The target was photoactive yellow protein: MEKVIDAKFSNKLGTLTQAEADAAAFGIVKVDGNGKILLYNKYESELSNLPNDTVIGKNFFTEVAICANNRIFYGKFKEGMVSKNLDTAFNYVFTYRMKPTNVLIHLYYDKTSDSNWIFVKLR

The starting antibody Fv, with each chain numbered sequentially, was: VH: EVQLVQSGAEVKKPGSSVKVSCKASGYTFDDYDISWVRQAPGQGLEWMGVIRPYNGRTNYAQKFQGRVTITADESTSTAYMELSSLRSEDTAVYYCARAYSPGRRNFGYWGQGTLVTVSS VL: NFMLTQPHSVSESPGKTVTISCTRSSGIIELYEYQWYQQRPGSAPTTVIYENNKRASGVPDRFSGSIDSSSNSASLTISGLKTEDEADYYCQSYDYARKVSVFGGGTKLTVL

Structure prediction before any mutation:
């Protein structure tokens, strides 16, 4: 499965700013180990039609994108948090409070900065 | 097959307006953004703006803000670009273009171009 | 506010390989998508490469696109160069934060 980011870019995650993330041509969501949103870029905000200031601090899986609260998406995230090893991509369809939308999801744990990322690309 | 067919060449006087049409076929019109790009004689490509036909939202290059209006008519599958207060520097070929995929900002399909000549 | 800088012209002999660069003035190149357009005199542009490295329909596999983080640039590479490849080439990227498209200045490829 093609991934949204590669190893060269992953080295830049620890210093990625909101302004840089907002310029990206794909969705960037940073979450803590429980799924609480710490960063939510402009691409993702427009895709979901949810303003950044309404989602920061909420749980991505249980409050914002609740269609992702399943074995395929949230389950993979939880497994990665236990193992401290997460770099997986899969096709998904977002449906909650939006038109069914085909995306490529890339879940990534950055060991260097101890941070968790959800990358979203339209397909 | 995706096609973008533009209106014919126009000759305009300085201070007037021009409205170029771009009729789309071969796809669901509302699903894809339409951009307008111009090219002055001997010059490079210059992006003017974009419309999302689904909701009518537009974004314009700062250079053209206040002079350009981009619209779309779903019922005829036609996008329009209107440029007002024309100057001789606005002499160019004007292209419409559509992305390959919904939500992308590339130019996968191009219209044939419309020459607009601004002269006194 | 970024710029895309291309060489004014490049030339190379038939059968050889040419690389046309597109250097981004600011920002992290991996966050953006880069396209390449070919334009022959008197014709509308046509798409060669989209999404960094995907070939448009009908484009020969001797055309390829890449990005390089160390030089902050995108590149169009044409191997097995043919006289029919002689054209102007433009790179383009979109600034999603500012919602604007930016073209490079264009490169005239001459096949000698």
């Amino acid at each position: 499965m093609e991934k949204v980011i590669d190893a060269k870019f992953s080295n830049k995650l620890g210093t990625l700013t909101q302004a840089e993330a907002d310029a990206a041509a794909f969705g960037i969501v940073k979450v803590d180990g429980n799924g609480k949103i710490l960063l939510y870029n402009k691409y993702e905000s427009e895709l979901s039609n949810l303003p950044n200031d309404t989602v920061i601090g909420k749980n991505f899986f249980t409050e914002v994108a609740i269609c992702a609260n399943n074995r395929i998406f949230y389950g993979k995230f939880k497994e990665g948090m236990v193992s401290k090893n997460l770099d997986t991509a899969f096709n998904y369809v977002f449906t909650y409070r939006m038109k069914p939308t085909n995306v490529l999801i890339h879940l990534y744990y950055d060991k260097t900065s101890d941070s968790n990322w959800i990358f979203v690309k339209l397909r | 097959e995706v096609q973008l067919v533009q209106s014919g060449a126009e000759v305009k006087k300085p201070g007037s307006s021009v409205k170029v049409s771009c009729k789309a076929s071969g796809y669901t019109f509302d699903d894809y953004d339409i951009s307008w790009v111009r090219q002055a004689p001997g010059q490079g490509l210059e992006w003017m703006g974009v419309i999302r036909p689904y909701n009518g939202r537009t974004n314009y290059a700062q250079k053209f803000q206040g002079r350009v209006t981009i619209t779309a008519d779903e019922s005829t599958s036609t996008a329009y670009m209107e440029l007002s207060s024309l100057r001789s520097e606005d002499t160019a070929v004007y292209y419409c273009a559509r992305a390959y995929s919904p939500g992308r900002r590339n130019f996968g399909y191009w219209g044939q171009g419309t020459l607009v000549t601004v002269s006194s | 506010n970024f710029m895309l800088t291309q060489p004014h012209s490049v030339s190379e002999s038939p059968g050889k390989t040419v690389t046309i660069s597109c250097t981004r003035s600011s920002g992290i190149i991996e966050l953006y998508e880069y396209q390449w357009y070919q334009q022959r005199p008197g014709s509308a542009p046509t798409t060669v490469i989209y999404e960094n490295n995907k070939r448009a329909s009908g484009v020969p596999d001797r055309f390829s696109g890449s990005i390089d983080s160390s030089s902050n640039s995108a590149s169009l590479t044409i191997s097995g160069l043919k006289t029919e490849d002689e054209a102007d080439y433009y790179c383009q990227s979109y600034d999603y934060a500012r919602k604007v498209s930016v073209f490079g200045g264009g490169t005239k490829l001459t096949v000698l």

All structures and mutational effects described here were computed, and none was measured in an experiment.

The first candidate carried light Arg98→Ile, at a CDR-L3 position that made no lasting contact with the target. It was a better predicted binder and became the baseline. Ile98 also stayed clear of the target, but light Tyr96 gained a main-chain hydrogen bond with target Ala23, and heavy Arg104 no longer sat near the like charge of target Lys121. The benefit was probably indirect, through a shift in how the loops settled.

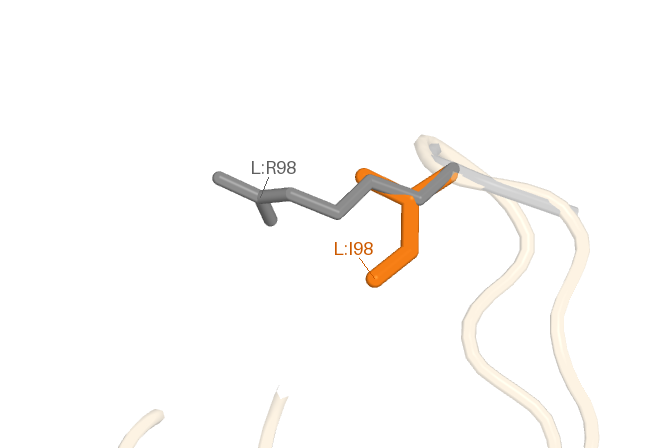
Light Arg98→Ile, with the old side chain gray and the new one orange; target residues, blue in close-ups, are too distant to appear here. Throughout, dashed lines are the polar contacts of just the one model drawn; the discussion ignores those that don't recur across predictions.

The next candidate combined heavy Asn55→Lys/Ser101→Arg with light Glu33→Asp/Ala56→Pro. Only light Glu33, in CDR-L1, had touched the target, resting against Ala25. The predicted effect was positive, and all four mutations were carried forward. The shorter Asp33 only grazed target Ala25, and heavy Arg104 lost its hydrogen bond to the backbone of target Leu122. These changes did not explain the gain, and no single mutation could be credited.

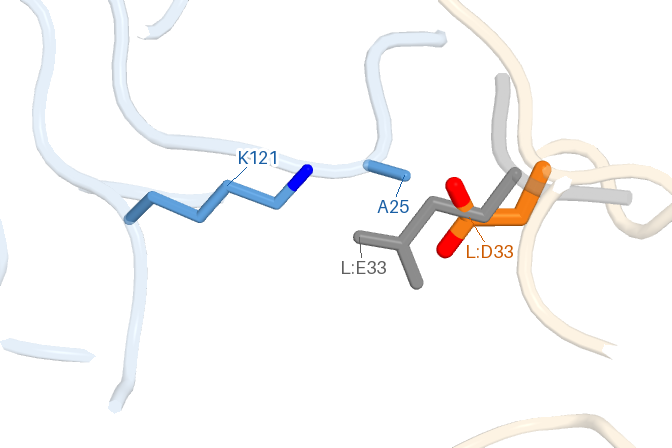
Light Glu33→Asp beside target Ala25 and Lys121.

Light Glu30→Ala shortened a CDR-L1 residue that lay against target Phe9 and formed a salt bridge with target Lys12, while sitting near the like charge of target Asp6. This mutation was expected to reduce affinity and was dropped. Ala30 still touched Phe9, but the bridge was gone, and light Tyr96 lost its packing against target Ala23. New salt bridges, from light Asp33 to target Lys121 and light Asp68 to target Lys8, apparently did not compensate. Pairing with Lys12 was probably worth more than relief from Asp6.

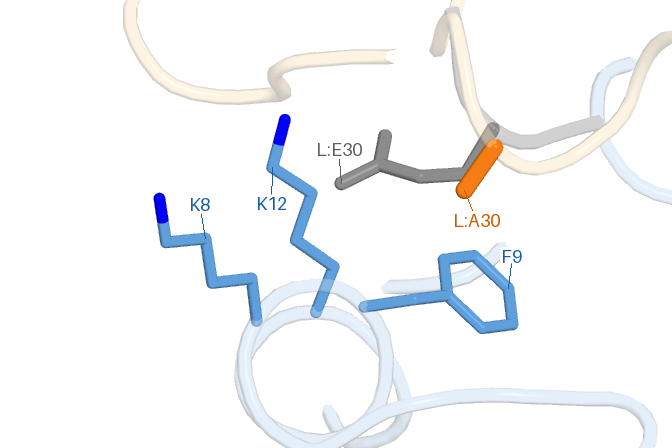
Light Glu30→Ala with target Lys8, Phe9 and Lys12.

Heavy Arg104→Asn was then tried with light Tyr32→Trp/Tyr96→Pro/Ala97→Gly. Arg104 had touched target Leu122, and Tyr32 target Ala23. In CDR-L3, Tyr96 and Ala97 had covered target residues Asp22 to Ala25, bonding backbone to backbone with Ala23 and Asp22 and also reaching target Tyr43 and Lys42. The candidate was far inferior by the score, and the baseline stood. No reliable complex could be modelled. Proline lacks an amide hydrogen and glycine loosens a loop, so the backbone pairing may have suffered, although the other mutations could have contributed.

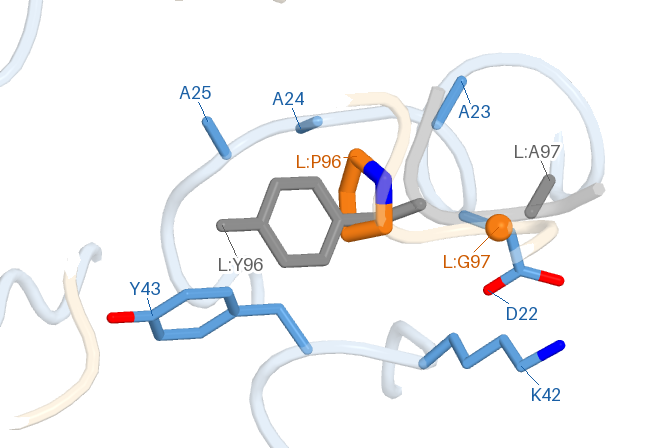
Light Tyr96→Pro/Ala97→Gly with target Asp22 to Ala25, Lys42 and Tyr43.

Another candidate joined heavy Arg104→Thr to light Tyr32→Glu/Asp33→Asn, replacing residues that met target Leu122, Ala23 and, faintly, Ala25. It was a much poorer predicted binder and was set aside. Its placement on the target was too uncertain to reveal new contacts. One plausible cost was the exchange of an aromatic ring for a carboxylate beside the nonpolar methyl group of Ala23.

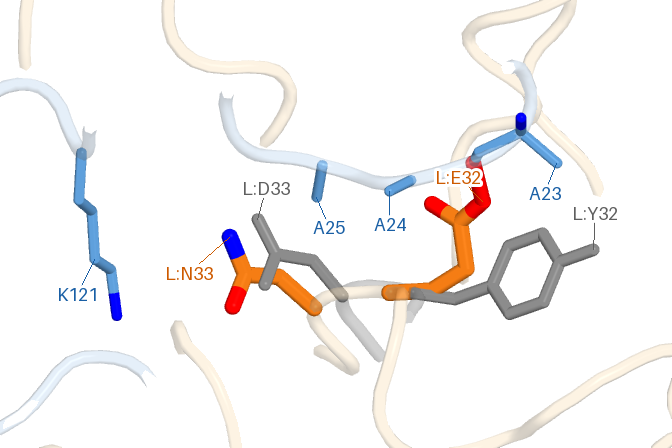
Light Tyr32→Glu/Asp33→Asn with target Ala23, Ala24, Ala25 and Lys121.

Heavy Arg104→Gly, made alone, removed the CDR-H3 side chain that leaned on target Leu122. The predicted effect was neutral, so the baseline was retained. Gly104 had no persistent partner, while light Ile28 gained contact with target Glu20 and light Asp33 formed a salt bridge with target Lys121. The arginine seemed dispensable, which suggested that the light-chain mutations had mattered more in the preceding two candidates.

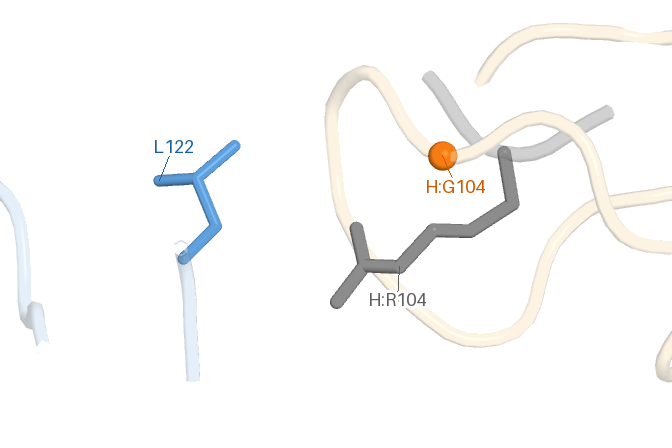
Heavy Arg104→Gly beside target Leu122.

Light Leu31→Val/Tyr32→Arg/Asp33→Pro/Tyr96→Phe altered CDR-L1 and CDR-L3 together. Leu31 had nestled among target Phe9, Glu20 and Ala24, with a main-chain hydrogen bond to target Ala25. The others had lined the target's alanine stretch, Ala23 to Ala25, with Tyr96 extending to Tyr43. The combination was expected to reduce affinity sharply and was not kept. No dependable binding arrangement emerged. Valine may have underfilled the leucine's site, or proline distorted the loop, but the four effects could not be separated.

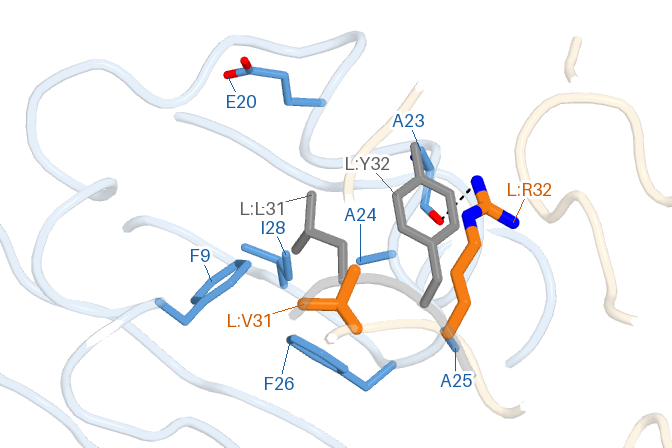
Light Leu31→Val/Tyr32→Arg with target Phe9, Glu20, Ala23 to Phe26, and Ile28.

Heavy Asp30→Thr/Pro53→Thr came next, together with light Tyr32→Phe. Neither heavy-chain residue had engaged the target, whereas Tyr32 had rested on target Ala23. The candidate was about level with the baseline by the score and did not replace it. Phe32 preserved the Ala23 contact, although light Leu31 drew away from target Glu20. The ring, without its hydroxyl, therefore appeared sufficient at light position 32.

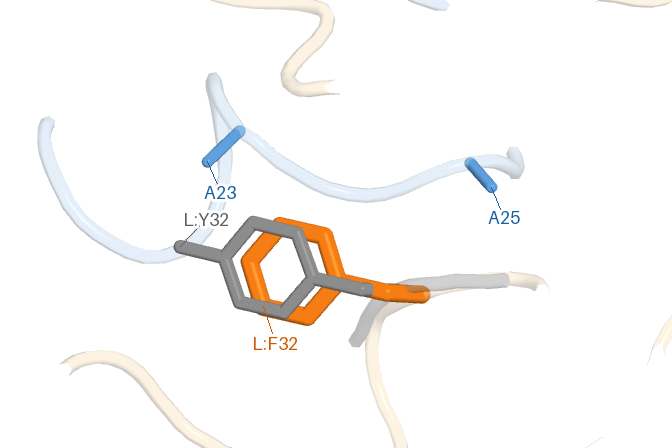
Light Tyr32→Phe beside target Ala23 and Ala25.

Heavy Arg104→Lys was combined with light Leu31→Tyr/Tyr32→Val/Tyr96→His. On the target, Arg104 had contacted Leu122; Leu31 had reached Phe9, Glu20, Ala24 and Ala25; and the tyrosines had spanned the alanine stretch and Tyr43. The predicted effect was strongly negative, leaving the baseline unchanged. With no trustworthy model of the complex, the cause remained conjectural. Tyrosine might have been too bulky at light position 31, while valine and histidine offered the alanines less nonpolar surface.

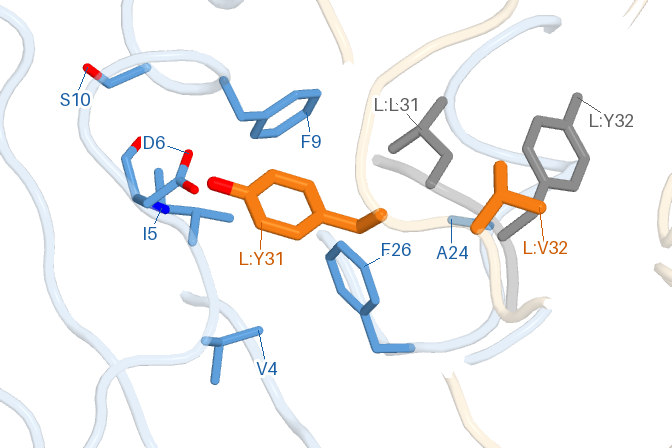
Light Leu31→Tyr/Tyr32→Val, superimposed on the baseline pose, with target residues including Asp6, Phe9, Ala24 and Phe26.

Heavy Arg57→Lys exchanged one basic side chain for another at a CDR-H2 position with no regular target partner. Affinity was expected to stay about the same, and the mutation was not adopted. Lys57 likewise remained unengaged, although light Ile28 picked up contact with target Glu20. A substitution that preserved charge outside the contact surface presumably had little to disturb.

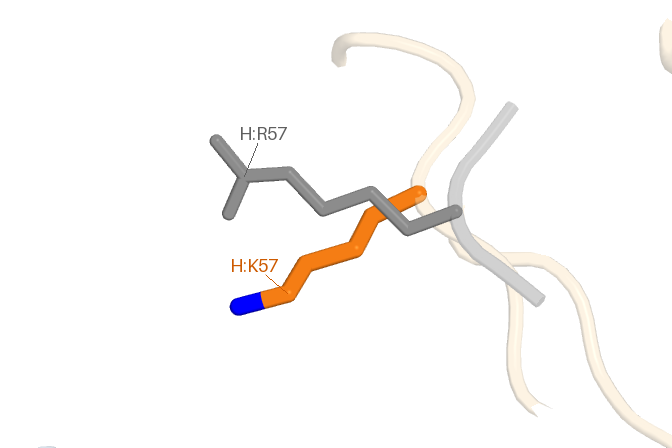
Heavy Arg57→Lys, with no target residue near enough to be shown.

Light Glu30→Met/Asp95→Tyr/Tyr96→Ile replaced the salt-bridge partner of target Lys12, an aspartate lying against target Ala23, and the tyrosine that covered the target's alanine stretch and Tyr43. The result was a far poorer predicted binder, which was discarded. It could not be positioned reliably on the target. Loss of the Glu30 charge probably contributed, as it seemed to with alanine, and a branched isoleucine may have been a poor substitute for the flat ring.

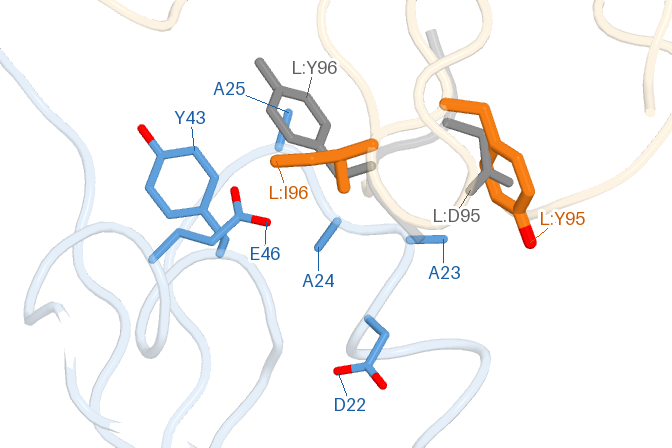
Light Asp95→Tyr/Tyr96→Ile with target Asp22 to Ala25, Tyr43 and Glu46.

Light Ile28→Thr/Leu31→Tyr/Asp33→Leu was confined to CDR-L1. Ile28 had lain against target Phe9 and Lys12, Leu31 had occupied the adjoining site between target Phe9, Glu20 and Ala24, and Asp33 had brushed target Ala25. By the score this candidate was greatly inferior, and the baseline held. Its binding geometry was unresolved. A smaller, polar residue at position 28 and a larger one at 31 may have spoiled the aliphatic fit around Phe9, though neither was tested alone.

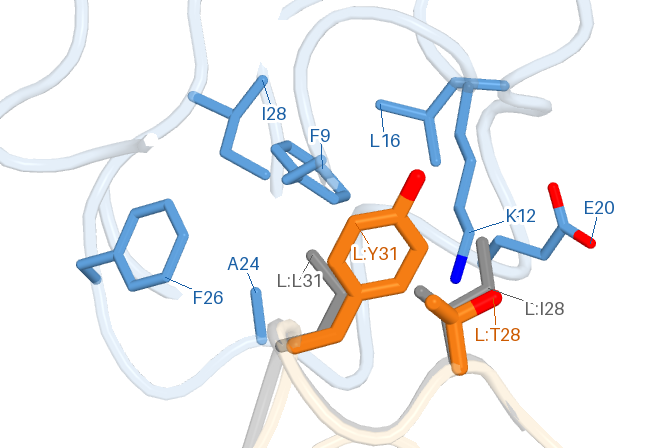
Light Ile28→Thr/Leu31→Tyr, superimposed on the baseline pose, with target residues including Phe9, Lys12, Leu16, Glu20 and Ala24.

Light Glu30→Lys/Asp33→Lys/Lys99→Glu reversed three charges. Glu30 had paired with target Lys12, Asp33 had lightly touched target Ala25, and light Lys99 had paired with target Glu46. These reversals were expected to reduce affinity greatly, and none was retained. Lys30 now bridged to target Asp6, and Glu99 to target Lys42. However, Lys33, while resting on Ala25, approached the positive target Lys121, and Glu99 lay near the negative Glu46. The repulsions and lost pairings probably outweighed the new bridges.

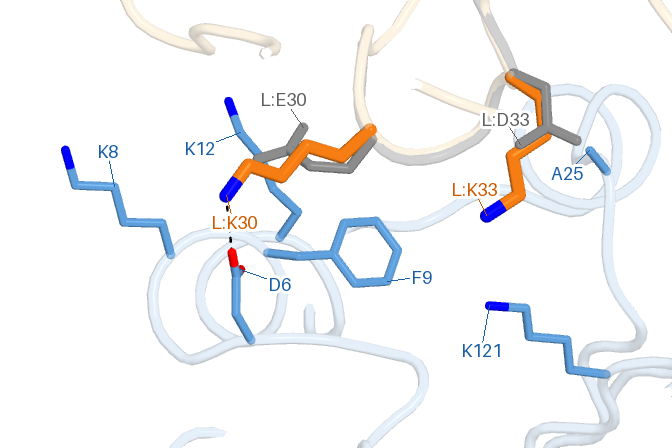
Light Glu30→Lys/Asp33→Lys with target Asp6, Lys8, Phe9, Lys12, Ala25 and Lys121.

Heavy Arg104→Gly was next combined with light Tyr32→Phe/Val100→Thr. Arg104 had touched target Leu122 and Tyr32 target Ala23, while Val100, in CDR-L3, had made no consistent contact. This candidate was a better predicted binder and became the baseline. Phe32 stayed on Ala23, and neither Gly104 nor Thr100 engaged the target. Salt bridges formed from heavy Asp31 to target Lys99 and from light Asp33 to target Lys121, and light Ile28 traded target Lys12 for Glu20. Light Tyr96 lost contact with target Ala24, and light Lys99 lost its bridge to target Glu46. Because the glycine and phenylalanine had each appeared in a neutral candidate, the gain could have come from Thr100 or from the combination.

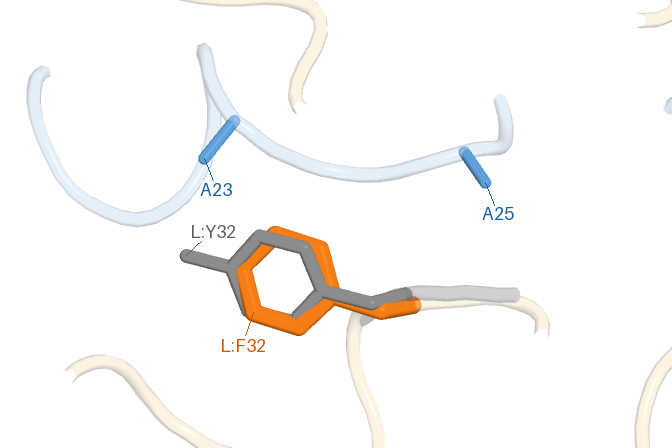
Light Tyr32→Phe with target Ala23 and Ala25.

That candidate was the best overall and a far better predicted binder than the starting design. It carried heavy Asn55→Lys/Ser101→Arg/Arg104→Gly and light Tyr32→Phe/Glu33→Asp/Ala56→Pro/Arg98→Ile/Val100→Thr.

Its sequence was: VH: EVQLVQSGAEVKKPGSSVKVSCKASGYTFDDYDISWVRQAPGQGLEWMGVIRPYKGRTNYAQKFQGRVTITADESTSTAYMELSSLRSEDTAVYYCARAYRPGGRNFGYWGQGTLVTVSS VL: NFMLTQPHSVSESPGKTVTISCTRSSGIIELFDYQWYQQRPGSAPTTVIYENNKRPSGVPDRFSGSIDSSSNSASLTISGLKTEDEADYYCQSYDYAIKTSVFGGGTKLTVL

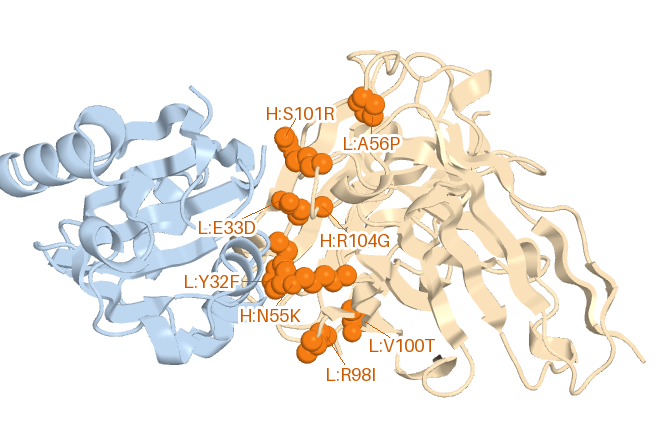
The whole final complex, with the target pale blue, the binder pale orange, and side chains that differ from the start as orange spheres.

For this target, the predictions favored an interface carried by CDR-L1 and CDR-L3. Aliphatic side chains at light Ile28 and Leu31 suited target Phe9, and aromatic rings at light positions 32 (Phe or Tyr) and 96 (Tyr) suited the target's alanine stretch. The backbones of light Leu31, Tyr96 and Ala97 hydrogen-bonded to those of target Ala25, Ala23 and Asp22, respectively, which argued for preserving the shape of both loops.

Around that core, the predictions favored complementary charges, notably acids at light positions 30 and 33 facing target Lys12 and Lys121. The final model also paired heavy Asp31 with target Lys99, heavy Arg52 with target Glu46, and light Lys54 with target Glu2, while heavy position 104 needed no side chain. The changes to avoid were removing the light Glu30 carboxylate, reversing the charges around the core, and replacing several core residues at once. Every candidate that altered light Leu31 or Tyr96 was a much poorer predicted binder, although neither position was mutated in isolation.